Designing a nanobody against a DUF3006 domain-containing protein

The target is a DUF3006 domain-containing protein from Bacillales, and the sequence used may be a single domain of it.

Target sequence: MDDSTSKNSCAIQRVGKIIKLEDQTVIMLINGKQIEVPLTKIAGEIVPGDLVVWSGKSWSRKSDIV

The binder is a 119-residue nanobody (VHH), whose three variable loops are called CDR1, CDR2 and CDR3.

Starting binder: DVQLVESGGGLVQAGGSLRLSCAASGFTSSRGMMYWGRQAPGKGREWVSGISWSGSRIAYASSVKGRFTISRDNAKNTLYLQMNNLKPEDTALYYCAKQKSELGLTLYWGQGTQVTVSS

In silico complex, binder last:
């Protein structure tokens, strides 16, 4: 809630990069930090290297949004 | 009844080649990614390569890029992995996977085919 400079773009600021796919998770890089994200939270066709955006319920490839 | 069956594994000397196949049945040309993964002894499963339904999106793990080539034949519902210049560290049980649901990237995994690369 401290990001008042781009409030219309808060959702687009949640950009992750797919690093690799594991058995039940993906490893995603967000702001230089790696996190594990469940596969059930990933929508659409993705490969490592893709940029994904959080929509409020899932991560999907950035080009699929726009 | 959904089934993924891998084949083409075996014992090969370092520098050799193998071609893996994964036959999908119970899916009727369903959309979604297909992947190859592998599991070496004492390690977790790791991603190797992936290919989109159309074939327009292909990616490889850095450890195999330039040596492995993924392809798919949608008419046969079959996924392939051509493995060249094999190394002992490529020794693993190789699994294929197919996207189970449009709602997320939940995968159905096959039972695997063993690849053993001797030095």
């Amino acid at each position: 809630m401290d990001d008042s400079t781009s409030k219309n773009s808060c959702a687009i600021q949640r950009v992750g990069k797919i690093i690799k796919l594991e058995d039940q998770t993906v490893i995603m890089l967000i702001n230089g930090k790696q996190i594990e994200v469940p596969l059930t939270k990933i929508a659409g066709e993705i490969v490592p290297g893709d940029l994904v955006v959080w929509s409020g319920k899932s991560w999907s490839r950035k080009s699929d949004i726009v | 009844d959904v089934q993924l069956v891998e084949s083409g594994g075996g014992l090969v000397q370092a520098g050799g080649s193998l071609r893996l196949s994964c036959a999908a049945s119970g899916f009727t040309s369903s959309r979604g990614m297909m992947y190859w993964g592998r599991q070496a002894p004492g390690k977790g499963r790791e991603w190797v390569s992936g290919i989109s339904w159309s074939g327009s999106r292909i990616a490889y793990a850095s450890s195999v890029k330039g040596r492995f080539t993924i392809s798919r034949d949608n008419a046969k519902n079959t996924l392939y992995l051509q493995m060249n210049n094999l190394k002992p560290e490529d020794t693993a049980l190789y699994y294929c996977a197919k996207q189970k649901s449009e709602l997320g990237l939940t995968l159905y995994w096959g039972q695997g085919t063993q690849v053993t690369v001797s030095s």

The site on the target includes loop residues Glu22 to Gln24 and Ile42 to Pro48, helical residues Leu39 and Thr40, and strand residues Leu21, Asp50 and Arg61. Numbering runs sequentially along each chain and follows no antibody scheme.

All structures and binding changes here come from computer prediction, not laboratory measurement. Each candidate is made from, and compared with, the best design so far, called the template.

1. Would you expect serine in place of Leu103, with phenylalanine in place of Leu105, to loosen the binder's hold on the target? Result: No, the predicted hold is about the same. These CDR3 substitutions trade one leucine for a small polar residue and the other for an aromatic ring. Neither the starting binder nor this candidate can be placed reliably on the target, so there are no contacts to compare. The starting binder remains the template.

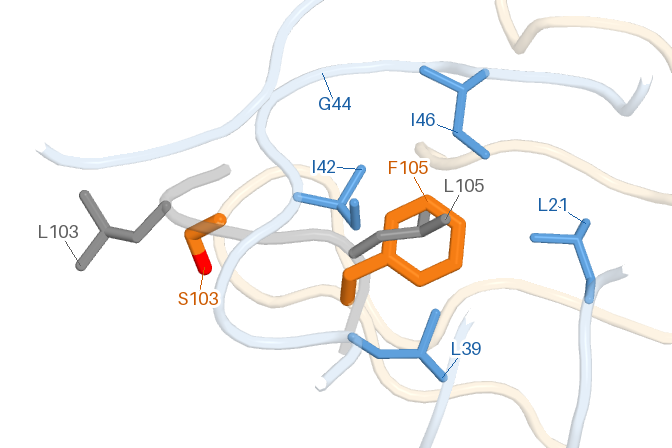
Serine in place of Leu103 and phenylalanine in place of Leu105, with old side chains gray, new ones orange, and target residues, including Leu21, Leu39 and Ile42, blue. These views use one predicted model apiece and draw its polar contacts as dashes; the text counts only contacts that most of the models share.

2. Is the candidate with alanine in place of Met33 a stronger or weaker binder than the template? Result: Far stronger, by prediction. The binder now settles into a defined position, with Ala33 of CDR1 resting against target Glu45 and hydrogen bonding to it through the binder's backbone. Methionine has the same backbone, so a likely explanation is that its long side chain obstructs this close approach. This candidate becomes the template.

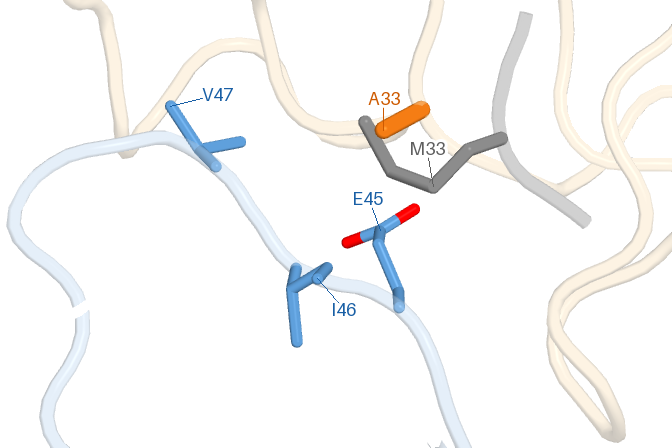
Alanine in place of Met33, with target Glu45, Ile46 and Val47.

3. Does the binder lose or gain affinity with histidine in place of Gln99 and glutamine in place of Glu102? Result: It is predicted to lose affinity. In CDR3, Gln99 hydrogen bonds to the backbone of target Gly44 and Ile46 and lies against Glu45, whereas histidine only grazes target Leu21 and Leu39. Binder position 102 also loses its faint contact with target Gly44 and Glu45. The missing hydrogen bonds may be responsible, but the two substitutions cannot be separated. Neither is kept.

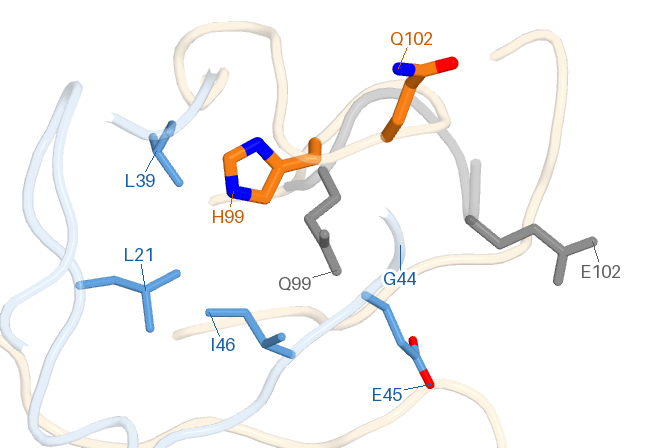
Histidine in place of Gln99 and glutamine in place of Glu102, with target Leu21, Leu39 and Gly44 to Ile46.

4. How does tyrosine in place of Leu105 rate as a modification? Result: Most likely neutral for predicted binding. This CDR3 leucine only brushes target Leu39, Thr40 and Ile42. Tyrosine brushes the same residues and Gly44, so its larger ring apparently finds no snug fit. The template is unchanged.

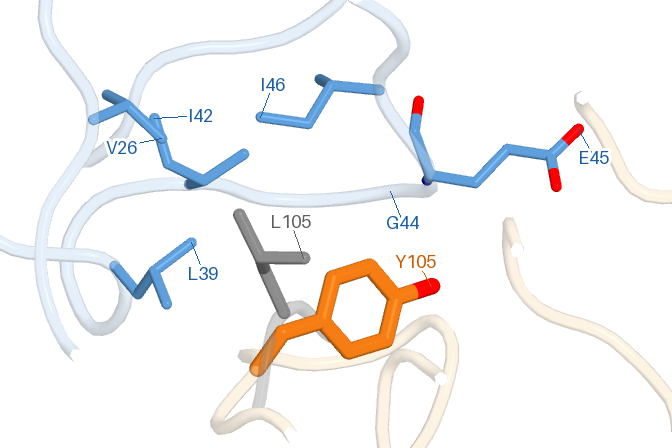
Tyrosine in place of Leu105, with target residues including Leu39, Ile42 and Gly44.

5. Does the candidate with arginine in place of Ser52 bind more tightly or more loosely than the template? Result: More loosely, as modelled. Ser52 of CDR2 lightly touches target Glu45 and Val47. Arginine presses against target Glu45 and Arg61, bringing positive charges together, and binder Arg57 loses its salt bridge to Glu45 and its packing against target Asp50 and Arg61. The added arginine probably disrupts this charged cluster, and new contacts with target Val47 and Ile19 do not compensate. Ser52 stays.

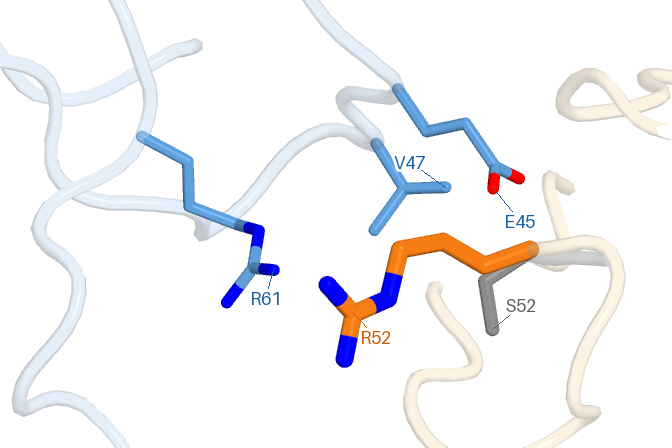
Arginine in place of Ser52, with target Glu45, Val47 and Arg61.

6. Could tryptophan in place of Arg57 give the binder a tighter hold? Result: No, the predicted hold is far looser. Arg57 of CDR2 forms salt bridges with target Glu45 and Asp50, hydrogen bonds to the Glu45 backbone, and lies against target Arg61 despite their like charges. With tryptophan, the binder has no dependable placement. A bulky, uncharged ring presumably cannot serve these acidic partners. Arg57 stays.

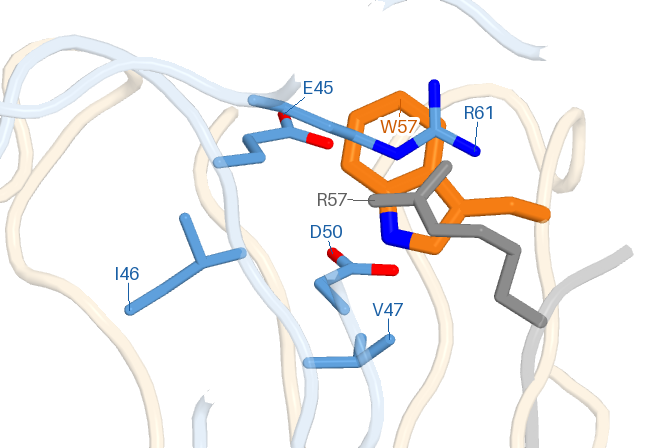
Tryptophan in place of Arg57, with target residues including Glu45, Asp50 and Arg61.

7. Would you expect glycine in place of Arg57 to loosen the hold? Result: Yes, the computed hold loosens. Without a side chain, this position gives up its salt bridges and merely skims target Val47. Binder Gln99 also loses its packing against target Glu45 and its hydrogen bond to Ile46. New contacts elsewhere, with target Ile19, Gln24 and Val47, suggest that the binder shifts without recovering what it has lost. The template stands.

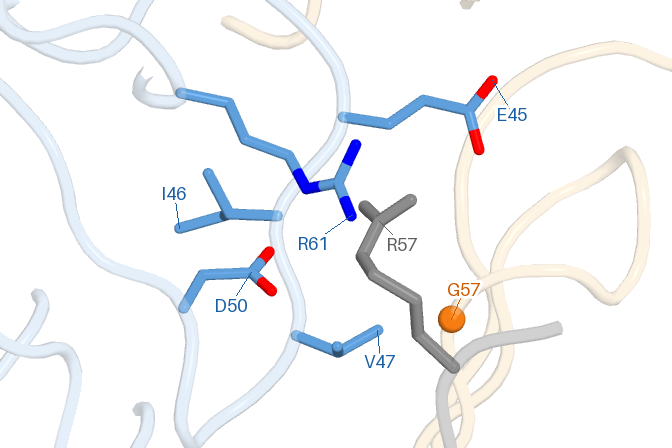
Glycine in place of Arg57, with target Glu45 to Val47, Asp50 and Arg61.

8. Is the candidate with histidine in place of Gly32 and proline in place of Ala33 stronger or weaker than the template? Result: Far weaker, by prediction. In the template, Gly32 of CDR1 grazes target Glu45 and Ala33 hydrogen bonds to it, but the candidate has no reliable bound position. Proline lacks the backbone NH needed to donate a hydrogen bond, and histidine adds bulk where glycine allows a flexible turn. Either could be responsible, and neither is kept.

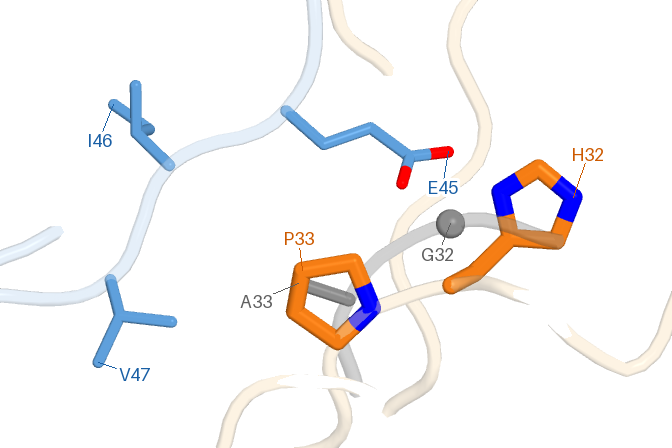
Histidine in place of Gly32 and proline in place of Ala33, with target Glu45 to Val47.

9. Does the binder lose or gain affinity with glutamate in place of Arg57? Result: It loses a great deal of predicted affinity. The salt bridges disappear, and a negative charge now sits near target Asp50, although binder Tyr35 gains contact with target Val47. Repulsion plausibly explains why reversing the charge costs more than removing the side chain. The template keeps Arg57.

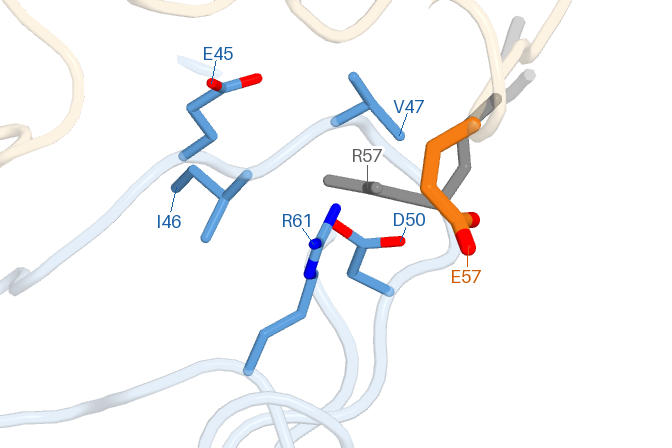
Glutamate in place of Arg57, with target residues including Glu45, Asp50 and Arg61.

10. How does serine in place of Glu102 rate as a modification? Result: Most likely neutral, as computed. Glu102 of CDR3 makes only glancing contact with target Gly44 and Glu45. With serine, a hydrogen bond joins the binder's backbone to that of Glu45. The contacts do not explain why this brings no gain, and the substitution is not carried forward.

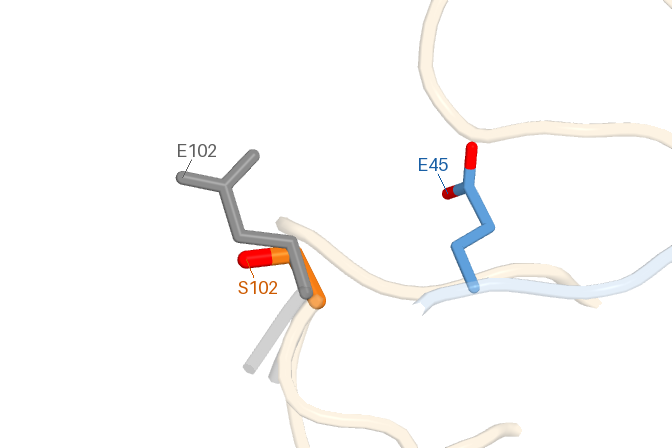
Serine in place of Glu102, with target Glu45.

11. Does the candidate with isoleucine in place of Gln99 and alanine in place of Leu105 bind more tightly or more loosely? Result: More tightly than the template, by prediction. Isoleucine gives up the glutamine's hydrogen bonds but still rests against target Glu45. Where leucine only brushes the surface, Ala105 fits against target Leu39 and Ile42 and hydrogen bonds with them, backbone to backbone. The backbone of binder Leu107 also gains a hydrogen bond to target Gln24. The smaller alanine may let CDR3 sit closer, though neither substitution is tested alone. This candidate becomes the template.

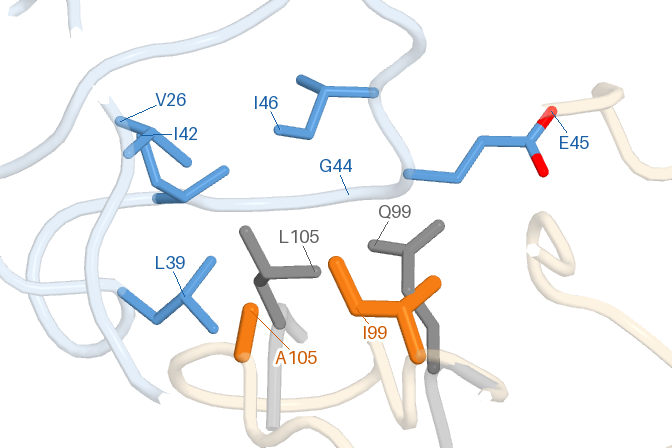
Isoleucine in place of Gln99 and alanine in place of Leu105, with target residues including Leu39, Ile42 and Glu45.

12. Could asparagine in place of both Arg57 and Ser101 give a tighter hold? Result: No, the modelled hold stays similar. Asn57 replaces the salt bridges with hydrogen bonds to target Asp50 and Arg61, while Asn101 in CDR3 loses the serine's contact with target Gly44. Elsewhere, packing shifts away from target Glu45 and toward Val47. A neutral polar residue may suffice at binder position 57 because it bonds to the charged patch without repelling Arg61, but the paired substitution leaves this uncertain. Neither is kept.

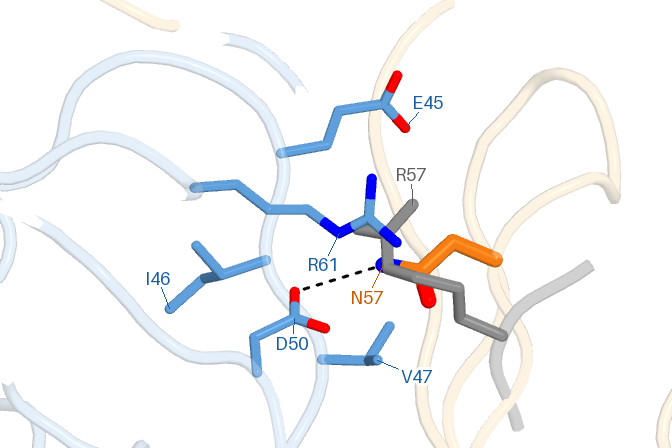
Asparagine in place of Arg57, with target Glu45 to Val47, Asp50 and Arg61.

13. Would you expect arginine in place of Ala33, with asparagine in place of Ser52, to loosen the hold? Result: Yes, the predicted hold loosens greatly. The template's Ala33 sits against target Glu45 and hydrogen bonds to it, while Ser52 skims target Glu45 and Val47. With both enlarged, the binder can no longer be placed with confidence. Crowding would fit the earlier results with Met33 and Arg52, although the loss cannot be assigned to either position. The template stands.

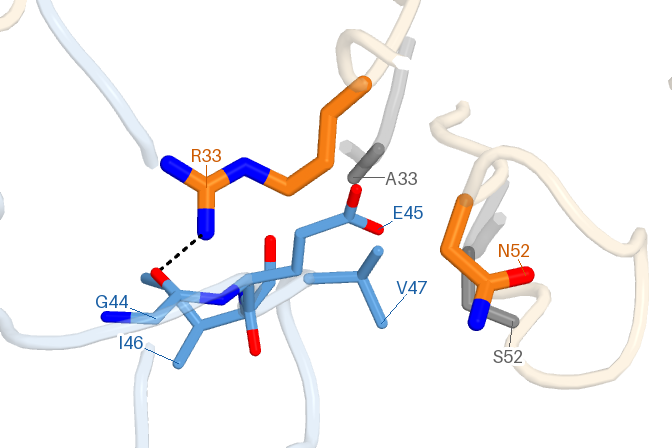
Arginine in place of Ala33 and asparagine in place of Ser52, with target Gly44 to Val47.

14. Is the candidate with aspartate in place of the binder's Gly50 stronger or weaker than the template? Result: Far weaker, as computed. This CDR2 glycine just reaches target Val47, and with aspartate no trustworthy complex emerges. Probably there is little room for a side chain here, and burying a charge beside a nonpolar valine is costly. Gly50 stays.

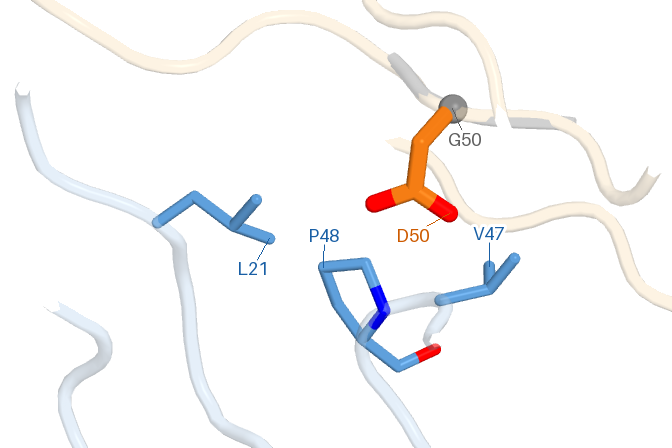
Aspartate in place of Gly50, with the candidate laid onto the earlier design's pose near target Leu21, Val47 and Pro48.

15. Does the binder lose or gain affinity with arginine in place of Ser101? Result: It gains predicted affinity. Ser101 simply rests against target Gly44, whereas arginine hydrogen bonds to the backbone of target Ile42 and Gly44. Its long side chain, tipped with hydrogen bond donors, seems well suited to this loop's carbonyl oxygens. Packing also rearranges: binder Ile99 moves from target Glu45 to Leu21, and binder Ala105 from target Ile42 to Thr40. Binder Leu107 gains contact with target Glu22, while Ala33 stops packing against target Glu45. This candidate becomes the template.

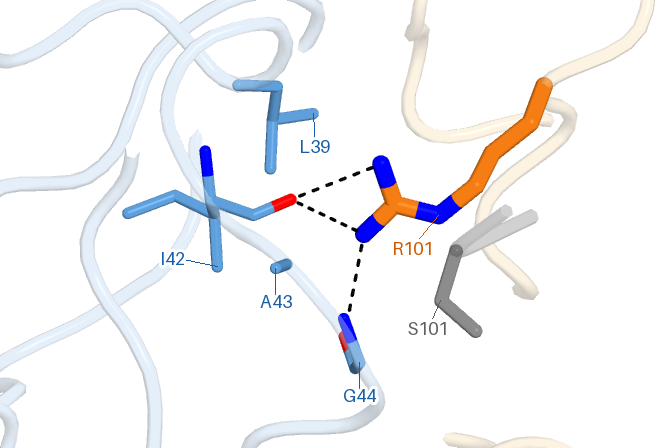
Arginine in place of Ser101, with the old binder laid onto the new pose near target Leu39 and Ile42 to Gly44.

16. How does lysine in place of Arg31 rate as a modification? Result: Most likely neutral for predicted binding. Neither side chain makes lasting contact with the target from this CDR1 position, and both are positive, so little appears to change at the interface. Arg31 stays.

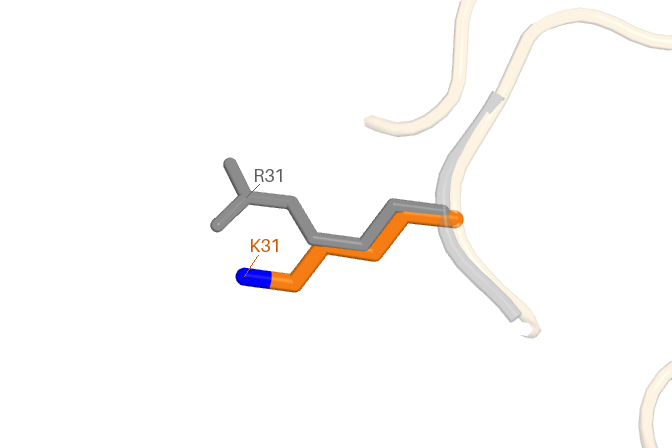
Lysine in place of Arg31, with no target residue close enough to draw.

17. Does the candidate with tryptophan in place of Tyr35 bind more tightly or more loosely than the template? Result: More loosely, by prediction. Tyr35 of CDR1 lies against target Leu21 and hydrogen bonds to the backbone of Ile46. Tryptophan contacts target Leu21, Ile46 and Pro48 but loses that bond. The tyrosine hydroxyl seems to be worth more than the broader packing, even with a new hydrogen bond from binder Arg57 to the backbone of target Glu45. Tyr35 stays.

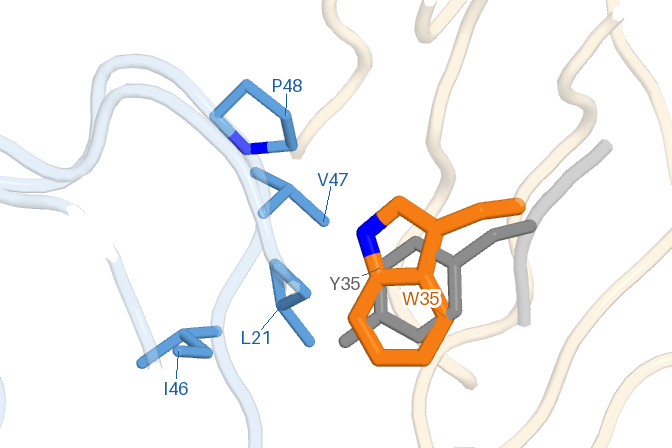
Tryptophan in place of Tyr35, with target Leu21 and Ile46 to Pro48.

The best design overall is candidate 15, carrying alanine in place of Met33, isoleucine in place of Gln99, arginine in place of Ser101 and alanine in place of Leu105. It is predicted to bind far better than the starting binder, with moderate confidence in the modelled interface.

Final binder: DVQLVESGGGLVQAGGSLRLSCAASGFTSSRGAMYWGRQAPGKGREWVSGISWSGSRIAYASSVKGRFTISRDNAKNTLYLQMNNLKPEDTALYYCAKIKRELGATLYWGQGTQVTVSS

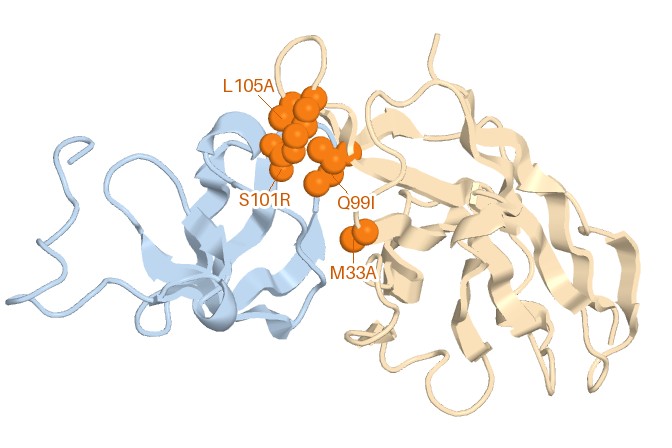
The whole final complex, with the target pale blue, the binder pale orange, and side chains that differ from the start as orange spheres.

What does this target want from a binder? The predictions favor a close fit along its loop from Ile42 to Pro48, with much of the hydrogen bonding involving backbone atoms. Binder Tyr35 and Arg101 bond to that loop's backbone, while the backbones of binder Ala33 and Trp53 bond to target Glu45. Small residues at binder positions 33, 50 and 52 appear to leave room for this approach. At position 57, the predictions favor arginine facing target Glu45 and Asp50, though asparagine may be tolerated.

Around this core, binder Ile99 and Ala105, favored as a pair, supply nonpolar contact with target Leu21, Leu39 and Thr40. Binder Trp47 and Ala59 meet target Pro48, and binder Thr106, Leu107 and Trp109 hydrogen bond to target Asp23, although no candidate tests these positions.

The predictions argue against tryptophan, glycine or glutamate at binder position 57, aspartate at 50, arginine at 52 and tryptophan at 35. They also disfavor methionine at 33, and probably arginine or proline there too.